# Antibody substitutions at the surface of a YCII-related domain

The target was a YCII-related domain-containing protein from Hyphomicrobiales.

Target sequence: MITYFVVQSFTLGSRGAFIADDPVPATGAEHARRLAEKLAANKAGVIAFSRSGDQATGEFEDATVLFISGDLPTEVEEAIAA

Starting antibody Fv, with its heavy chain (HC) and light chain (LC) each numbered sequentially: VH: QVQLQESGPGLVAPSQSLSITCTVSGFDLNYYQINWVRQPPGKGLEWLGMINWFGSTSYNSALKSRLSISKDNSKSQVFLKMNSLHTDDTARYYCARVSRNIMAYWGQGTTVTVSS VL: DIVLTQSPASLSASVGETVTITCRASGNVGDQLAWYQQKQGKSPQLLVYYADELADGVPSRFSGSGSGTQYSLKINSLQPDDFGSYYCQHGDYSTYTFGGGTKLEIK

In silico complex, binder last:
């Protein structure tokens, strides 16, 4: 079982469409939260999350949300609500 | 650095299913969205669908009923499956990595011919 | 769904000429429009993103412009290496579409 940590931020394009920035890997939950907090000051939205899974089978659990700030694309909001 | 490579069956009969594998290297598939695009001989590019870093998928609405995209992160592979093949599905099939809504990195593509 | 209409479908021009290719969107796509070049037998390569930003390594004789529903790719001083096909592309977070393409041939 492995757990990976990601910070995903979003900017707004000229018509208000979300642009997903390149994701930033983090070394752990606290690192992910701190990085997300820093990004939140200058981004339309930020989410930090982790996923755990079995690297041998490729099966991964649903994401665990560690931090959210600002506005996220509807598809992301729906994924975390499910 | 960043590389994507498609592999597929080459020749497939009509009404059968197509399976194509995109093998990636130089980046972690858990962090990036992968898109599938095809190009019939002498024709333009057609977006087929994507799988994102969350594992969610989206498909070209005209083809959605026949398409399935999945991935195996441990093998750094993304899979495209298309059912109920027609001869019109003959094309070169590409996978591409998306960054900031843009397909900056493409595989070389693999040709699939659908013929009796 | 957004539909992108490119014109012309094909174009003949001489080395040294300036050409313009257009892409019309069925709805407002803002800055979410990109241009790709595809040479015979090769994969597409990014030229322009966000309507007017040149990708790394792309010569400054290429330029993109436009907003709303009307976009253009301009190629100044055509070089032999510029002949091939050009595609506009719109994408958002989850859905992508390409224009029909423009084939640029040597006159």
């Amino acid at each position: 079982m492995i757990t990976y940590f990601v910070v995903q931020s979003f900017t707004l394009g000229s018509r208000g469409a979300f642009i997903a920035d390149d994701p930033v890997p983090a070394t752990g939950a606290e690192h992910a939260r701190r990085l997300a907090e820093k990004l939140a000051a200058n981004k339309a939205g930020v989410i930090a999350f982790s996923r755990s899974g079995d690297q041998a089978t490729g099966e991964f659990e649903d994401a665990t949300v560690l931090f959210i700030s600002g506005d996220l694309p509807t598809e992301v909001e729906e994924a975390i609500a499910a | 650095q960043v590389q994507l490579q498609e592999s597929g069956p080459g020749l497939v009969a009509p009404s059968q299913s197509l399976s194509i594998t995109c093998t990636v290297s130089g980046f972690d598939l858990n962090y990036y969205q992968i898109n599938w695009v095809r190009q019939p001989p002498g024709k333009g590019l057609e977006w087929l669908g994507m799988i994102n870093w969350f594992g969610s998928t989206s498909y070209n609405s005209a083809l959605k009923s026949r398409l399935s995209i999945s991935k195996d992160n441990s093998k750094s592979q993304v899979f495209l499956k298309m059912n109920s093949l027609h001869t019109d599905d003959t094309a070169r099939y590409y996978c591409a990595r998306v960054s900031r809504n843009i397909m900056a990195y493409w595989g070389q593509g693999t040709t699939v011919t659908v013929s009796s | 769904d957004i539909v992108l209409t490119q014109s012309p479908a094909s174009l003949s021009a001489s080395v040294g000429e300036t050409v313009t290719i257009t892409c019309r969107a069925s709805g407002n796509v803002g800055d979410q429009l990109a241009w790709y070049q595809q040479k015979q037998g090769k994969s597409p390569q990014l030229l322009v993103y966000y309507a007017d930003e040149l990708a790394d390594g792309v010569p400054s004789r290429f330029s993109g412009s436009g907003s709303g529903t009307q976009y253009s790719l301009k190629i100044n001083s055509l070089q032999p290496d510029d002949f091939g096909s050009y595609y506009c592309q719109h994408g958002d977070y989850s859905t992508y579409t390409f224009g029909g393409g423009t084939k640029l041939e040597i006159k």

All structures and effects described here came from computational predictions of the interface, and none was measured.

## The HC loops and their LC neighbours

The first variant carried HC N30S/F54L. HC N30 had rested against target Y4, and HC F54 against target F49, A63 and A79. The modelled interaction got weaker, and the starting design remained the parent sequence. No reliable binding arrangement emerged. Leucine may have filled the hydrophobic patch less well than a phenyl ring, but the two substitutions could not be separated.

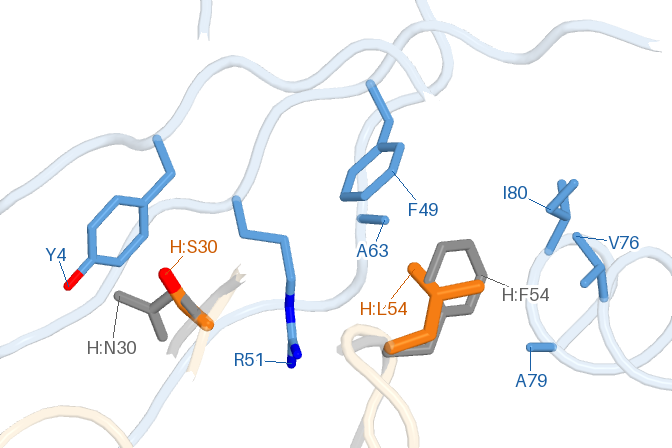
HC N30S/F54L near target Y4, F49, A63 and A79, with old side chains in gray, new ones in orange and target residues in blue. The close-ups each come from a single predicted structure, whose polar contacts are dashed; the text goes by what most predictions agree on, which may be fewer bonds.

HC N30A/R100K was then combined with LC G30K. HC N30 touched target Y4, HC R100 lay against target I19 and formed a salt bridge with D21, and LC G30 only grazed target S14 and R15. Computed binding went up, and this variant became the parent sequence. HC A30 kept the Y4 contact, HC K100 lost the salt bridge, and LC K30 lay against target R15 and A17. HC N101 gained a hydrogen bond to the target A20 backbone, while LC D31 traded its bond with target S14 for a salt bridge with R15. Closer engagement of this stretch plausibly outweighed the losses, although no single substitution could be credited.

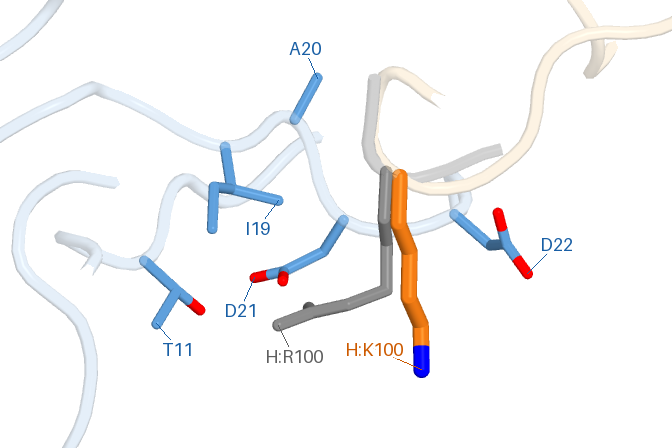
HC R100K beside target I19, A20, D21 and D22.

The next variant paired HC F54Y with LC Y50L. HC F54 contacted target F49 and A63 and hydrogen-bonded through its backbone to R51, while LC Y50 leaned on target I19. The pair was predicted to destabilize the complex greatly and was dropped. With no dependable structure, either a hydroxyl in a nonpolar patch or the loss of a ring over target I19 remained a possible cause.

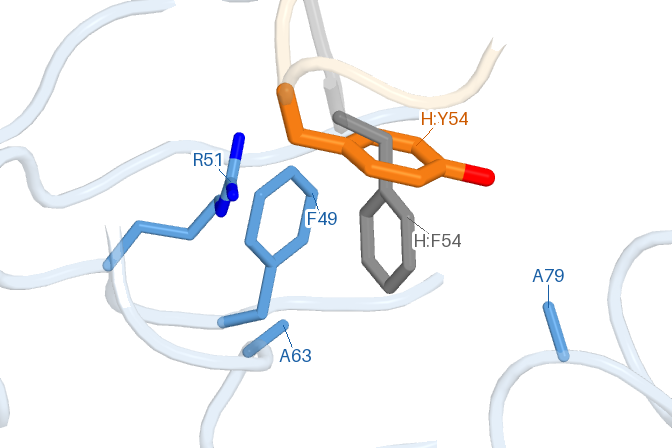
HC F54Y, superimposed on the parent's pose, with target F49, R51, A63 and A79.

HC N101Y was tested with LC Y93F. HC N101 hydrogen-bonded to the backbone of target F18 and A20 and touched I19. LC Y93 contacted target F18, P73 and E75, with a hydrogen bond to the last. Computed binding fell sharply, and the parent sequence was kept. The new contacts were uncertain, but tyrosine could hardly have reproduced the compact donor and acceptor pair of asparagine, and phenylalanine lacked a hydroxyl.

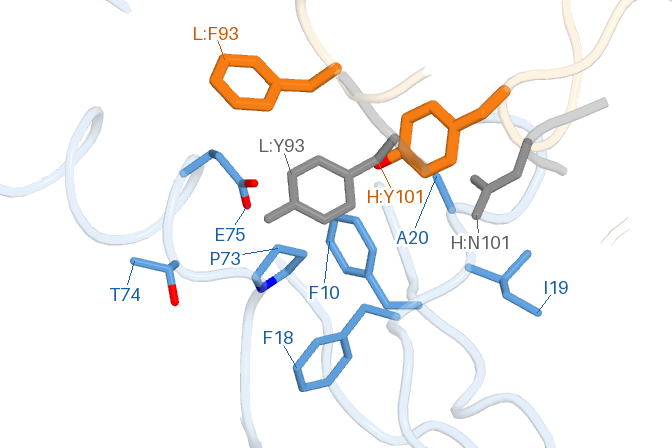
LC Y93F and HC N101Y near target F18, A20, P73 and E75.

HC Y31F/F54V altered the ring that lay on target V6, P23 and P25, together with the ring on target F49 and A63. The modelled interaction weakened, so neither substitution was retained. HC F31 still met both prolines but no longer V6. HC V54 touched target F49 and R51 and kept its backbone hydrogen bond, but missed A63. Both smaller side chains appeared to cover less hydrophobic surface.

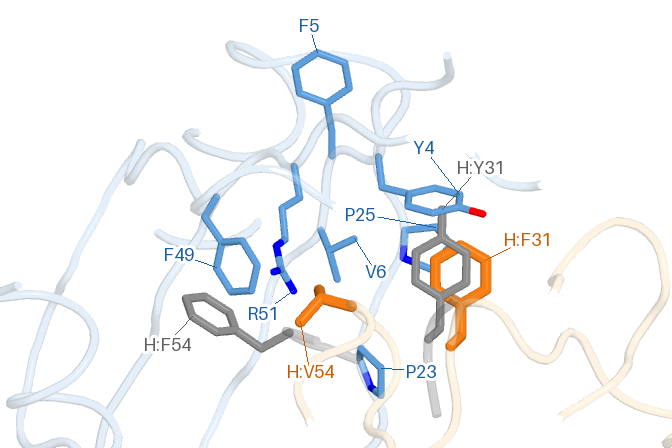
HC Y31F/F54V with target V6, P23, P25, F49 and R51.

## The contacts near target D22 and E75

HC S99Y/K100V was introduced alongside LC K30W. HC S99 hydrogen-bonded to target D22, HC K100 skimmed target I19 through D22, and LC K30 lay on target R15 and A17. A large fall in computed binding left the parent sequence in place. The antibody could not be positioned with confidence. Possible causes included losing the serine's bond, crowding by the new rings, and removing positive charge near target D21 and D22.

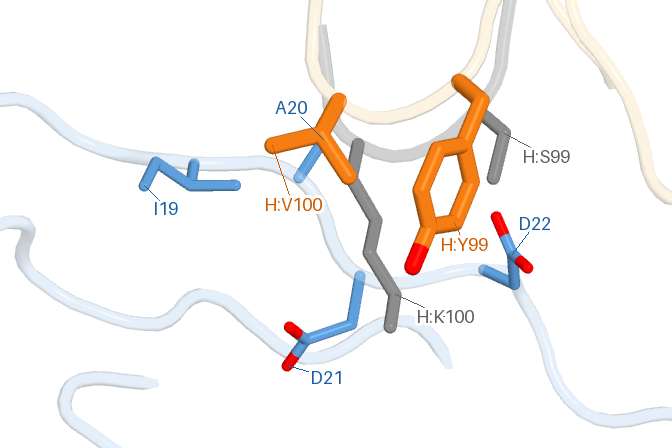
HC S99Y/K100V, superimposed on the parent's pose, with target I19 through D22.

HC Y32K alone replaced a ring that rested against target D22. It was predicted to destabilize the complex severely and was discarded. Although lysine could in principle pair with aspartate, no trustworthy arrangement was found. The tyrosine's flat surface, or its support of the adjacent antibody loops, probably mattered more than an added charge.

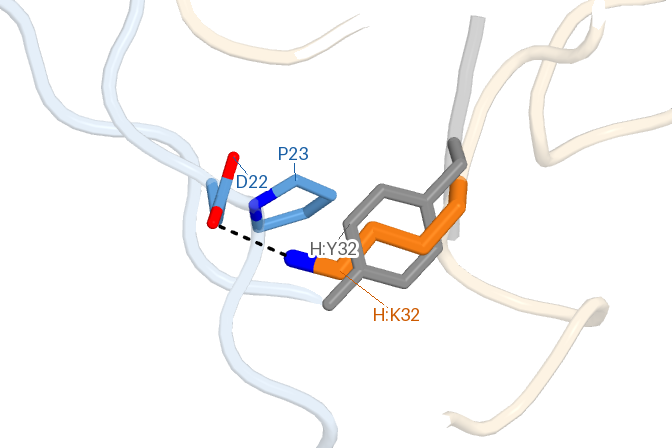
HC Y32K beside target D22 and P23.

Another variant joined HC G55S to LC Y93W. HC G55 had only marginal contact with target R51, whereas LC Y93 engaged target F18, P73 and E75. Computed binding was essentially unchanged, and the parent sequence stayed. HC S55 remained marginal. LC W93 exchanged target F18 for V76 while keeping P73 and a hydrogen bond to E75, which suggested that a larger ring fitted without a clear net benefit.

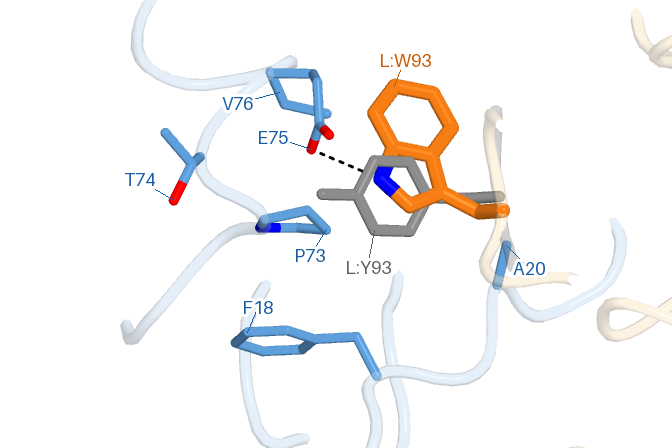
LC Y93W among target F18, P73, E75 and V76.

HC K100Y placed an aromatic ring where lysine had just brushed target I19 through D22. The modelled interaction became much weaker, and lysine was retained. No secure structure was available to explain the loss. Since arginine and lysine had both been accommodated, a flexible cation may have suited this acidic stretch even without close contact.

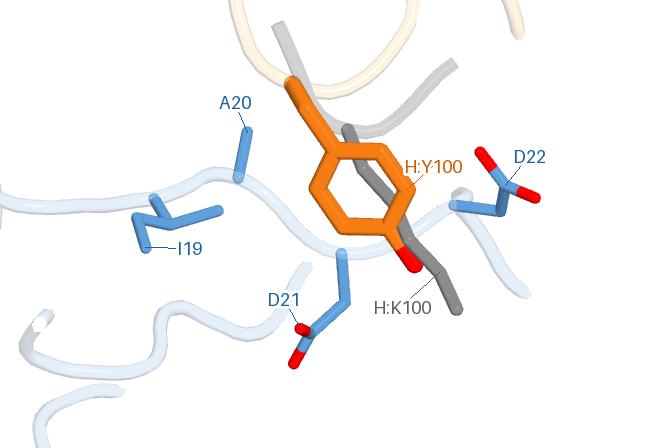
HC K100Y beside target I19, A20, D21 and D22.

## The aromatic contacts and their surroundings

HC F54N changed only the residue lying on target F49 and A63, whose backbone bonded to R51. Computed binding dropped steeply, and the variant was set aside. Its contacts could not be assigned, but the loss belonged to this position alone. A small polar amide was presumably a poor partner for the nonpolar patch.

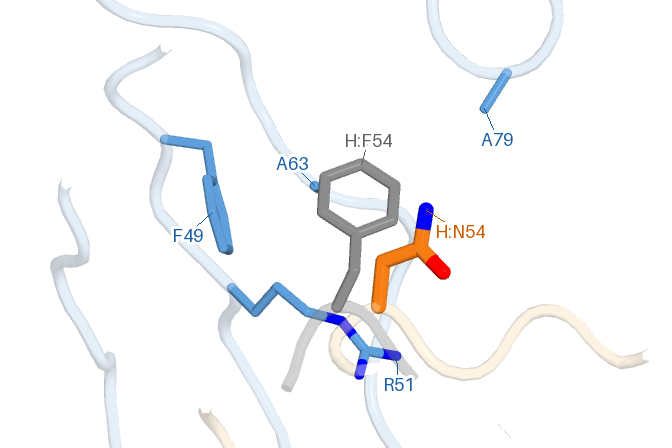
HC F54N facing target F49, R51, A63 and A79.

HC F54W/S99G enlarged that same ring and removed the hydroxyl bonded to target D22. The combination was predicted to be strongly destabilizing and was not kept. It gave no reliable geometry. Tryptophan may have been too bulky, and glycine may have loosened CDR-H3 as well as giving up a hydrogen bond.

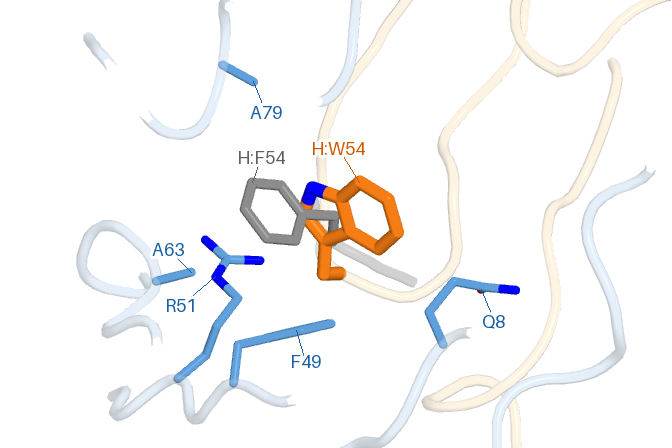
HC F54W, superimposed on the parent's pose, with target Q8, F49, A63 and A79.

LC Y93F was next made by itself, removing the hydroxyl from the residue that touched target F18, P73 and E75 and hydrogen-bonded to E75. The modelled interaction got stronger, making this the new parent sequence. LC F93 lost the hydrogen bond but added target F10, I19 and A20 to its contacts, and HC F54 reached target I47. The less polar ring apparently settled further into the hydrophobic surface. This result also pointed to HC N101Y as the likely cause of the loss when the two had been combined.

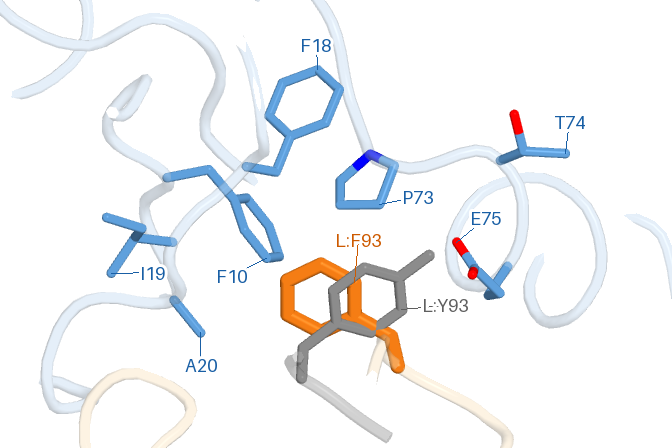
LC Y93F among target F10, F18, A20, P73 and E75.

HC Q33R and LC Q32L replaced two glutamines, the first without persistent target contact and the second lying against target A17. Computed binding went far down, and both glutamines stayed. The predicted structure was too uncertain to show why. An arginine could have disturbed the antibody's own packing, but the leucine could not be cleared of a role.

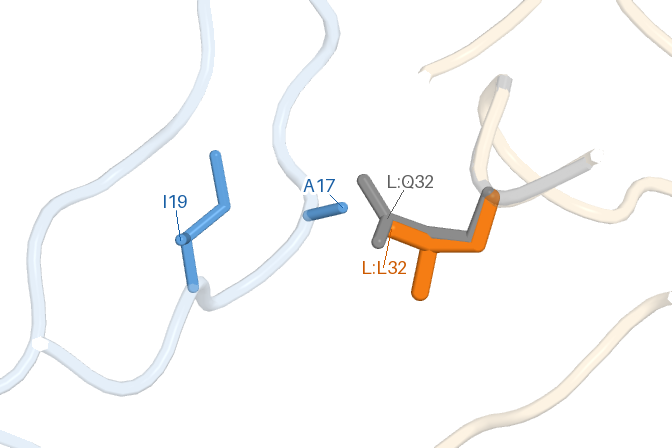
LC Q32L next to target A17 and I19.

HC W53Y was paired with LC A51I. HC W53 rested on target Q8 and F49, while LC A51 had no consistent partner on the target. The variant was predicted to destabilize the complex and was not carried forward. HC Y53 kept F49 and hydrogen-bonded to Q8, LC I51 reached target R15, and LC D31 gained bonds to the backbone of target R15 and G16. However, HC N101 lost its hold on target F18 and I19, and HC F54 left target I47. These losses, perhaps caused by the smaller ring, seemed to outweigh the LC gains.

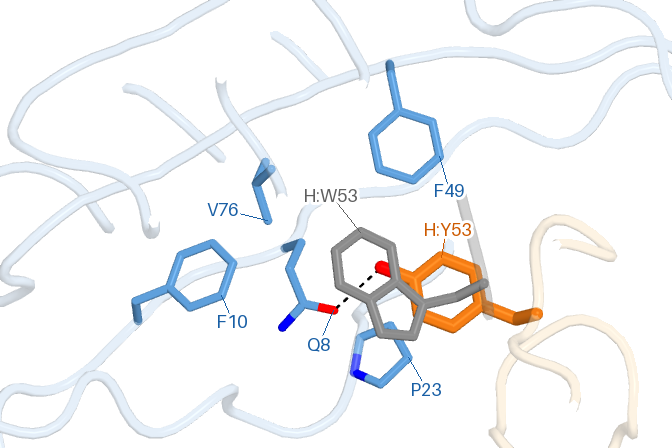
HC W53Y with target Q8, F10 and F49.

LC A51I was also combined with HC N52L; neither original residue made lasting contact with the target. Computed binding rose, and both substitutions entered the parent sequence. LC I51 again met target R15, and LC D31 gained contact with target G13 and bonds to the S14 and R15 backbone. HC L52 made no steady contact, while HC F54 left target I47, F49 and A63. The isoleucine may have helped seat the R15 loop, but an indirect effect of the leucine could not be excluded.

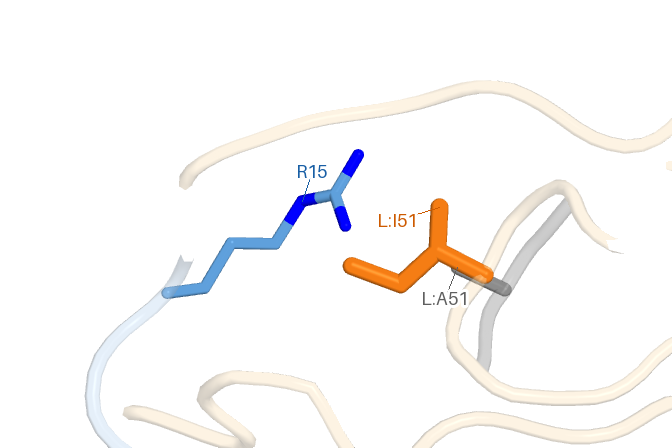
LC A51I beside target R15.

## The target backbone from G13 to A20

HC N101D was introduced with LC K30E/D92S. HC N101 bonded to the backbone of target F18 and A20, LC K30 touched target A17, and LC D92 sat near the like charge of target E75. The modelled interaction was far weaker, so the parent sequence stood. HC D101 retained only glancing contact, LC E30 still touched A17, LC S92 had no regular partner, and LC F93 lost target F18. Any relief of repulsion at E75 was probably overwhelmed by the lost backbone bonds.

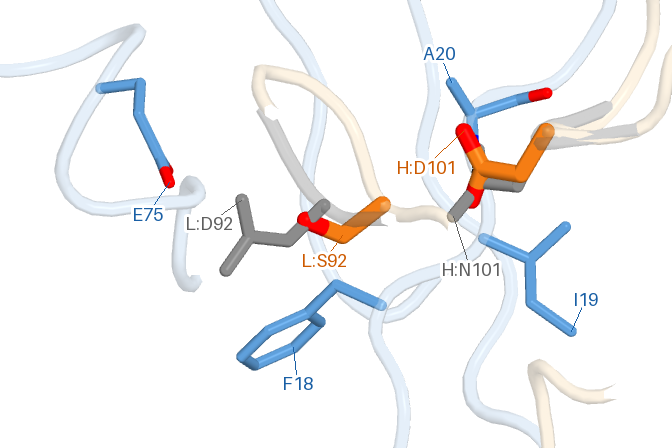
HC N101D and LC D92S with target F18, I19, A20 and E75.

A further variant combined HC Y32W with LC D31Q/Y50M. HC Y32 now rested on target P23, and LC Y50 on target I19. LC D31 bonded to the target backbone from S14 through A17 and formed a salt bridge with R15. A large destabilization was predicted, and the variant was rejected. No credible arrangement remained. Loss of the carboxylate that held the target loop was a plausible cause, although either ring substitution could have contributed.

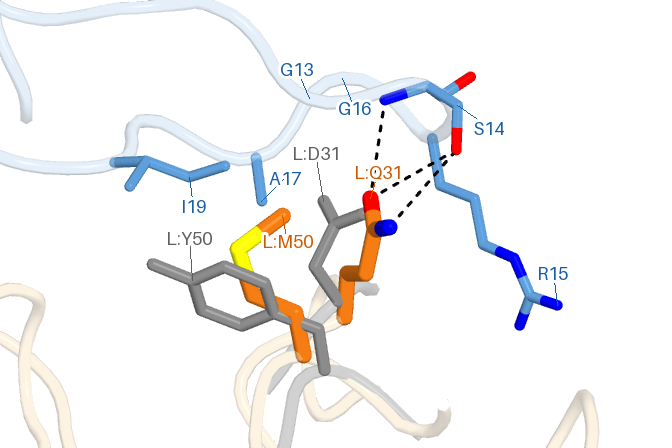
LC D31Q/Y50M with target G13 through A17 and I19.

HC N101D was then examined alone, changing the amide that bonded to target F18 and A20 and lay against I19. Computed binding went down markedly, and asparagine was kept. HC D101 scarcely reached those residues, and HC F54 lost contact with target V76. Aspartate has nearly the same shape but cannot ordinarily donate a side-chain hydrogen bond, so it was probably unable to pair with the strand. Its charge may also have been unwelcome near target D21 and D22.

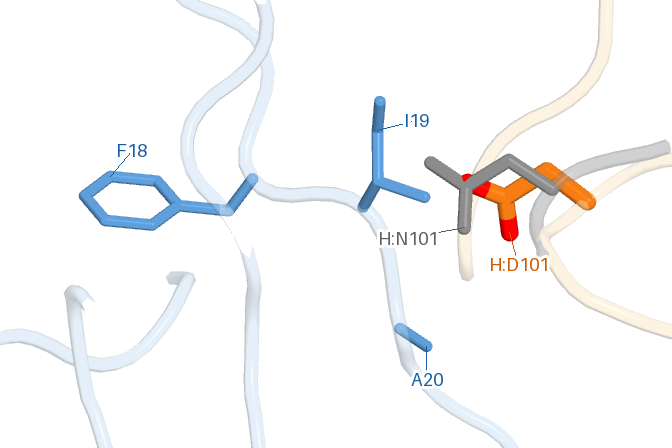
HC N101D beside target F18, I19 and A20.

## The interface as a whole

The best design carried HC N30A/N52L/R100K and LC G30K/A51I/Y93F. Its modelled interaction was far stronger than that of the starting design, and its interface was predicted with moderate confidence.

Final sequence: VH: QVQLQESGPGLVAPSQSLSITCTVSGFDLAYYQINWVRQPPGKGLEWLGMILWFGSTSYNSALKSRLSISKDNSKSQVFLKMNSLHTDDTARYYCARVSKNIMAYWGQGTTVTVSS VL: DIVLTQSPASLSASVGETVTITCRASGNVKDQLAWYQQKQGKSPQLLVYYIDELADGVPSRFSGSGSGTQYSLKINSLQPDDFGSYYCQHGDFSTYTFGGGTKLEIK

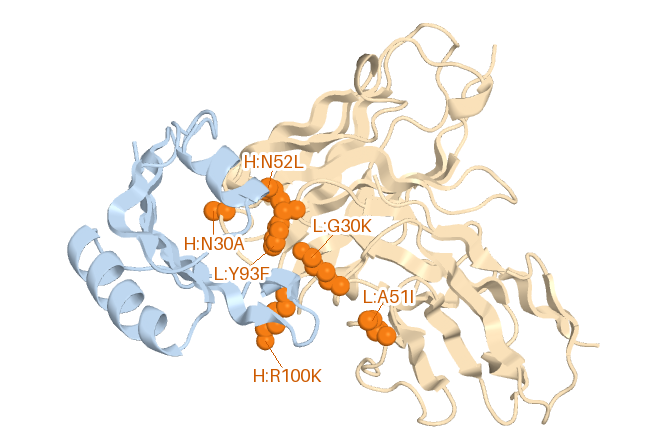
The whole final complex, with the target in pale blue, the binder in pale orange and side chains that differ from the start as orange spheres.

The predictions favored short polar side chains matched to the target's exposed backbone: an amide at HC 101 for target F18 and A20, and a carboxylate at LC 31 for the loop around target R15. Lysine at LC 30 and isoleucine at LC 51 flanked that loop, and HC S99 supplied a hydroxyl to target D22. Of these positions, only HC 101 was tested alone.

Elsewhere the predictions favored aromatic rings. Phenylalanine at LC 93 suited the surface around target F10, F18 and P73, and HC W53 covered target Q8, F10 and F49. HC F54 ended against target V76 and A79, and no variant that replaced it matched its parent. Tyrosines at HC 31 and 32 lay on target P23, with LC Y50 on target I19.

The clearest changes to avoid, each predicted to weaken binding greatly by itself, were aspartate at HC 101, asparagine at HC 54, lysine at HC 32, and tyrosine in place of the flexible cation at HC 100.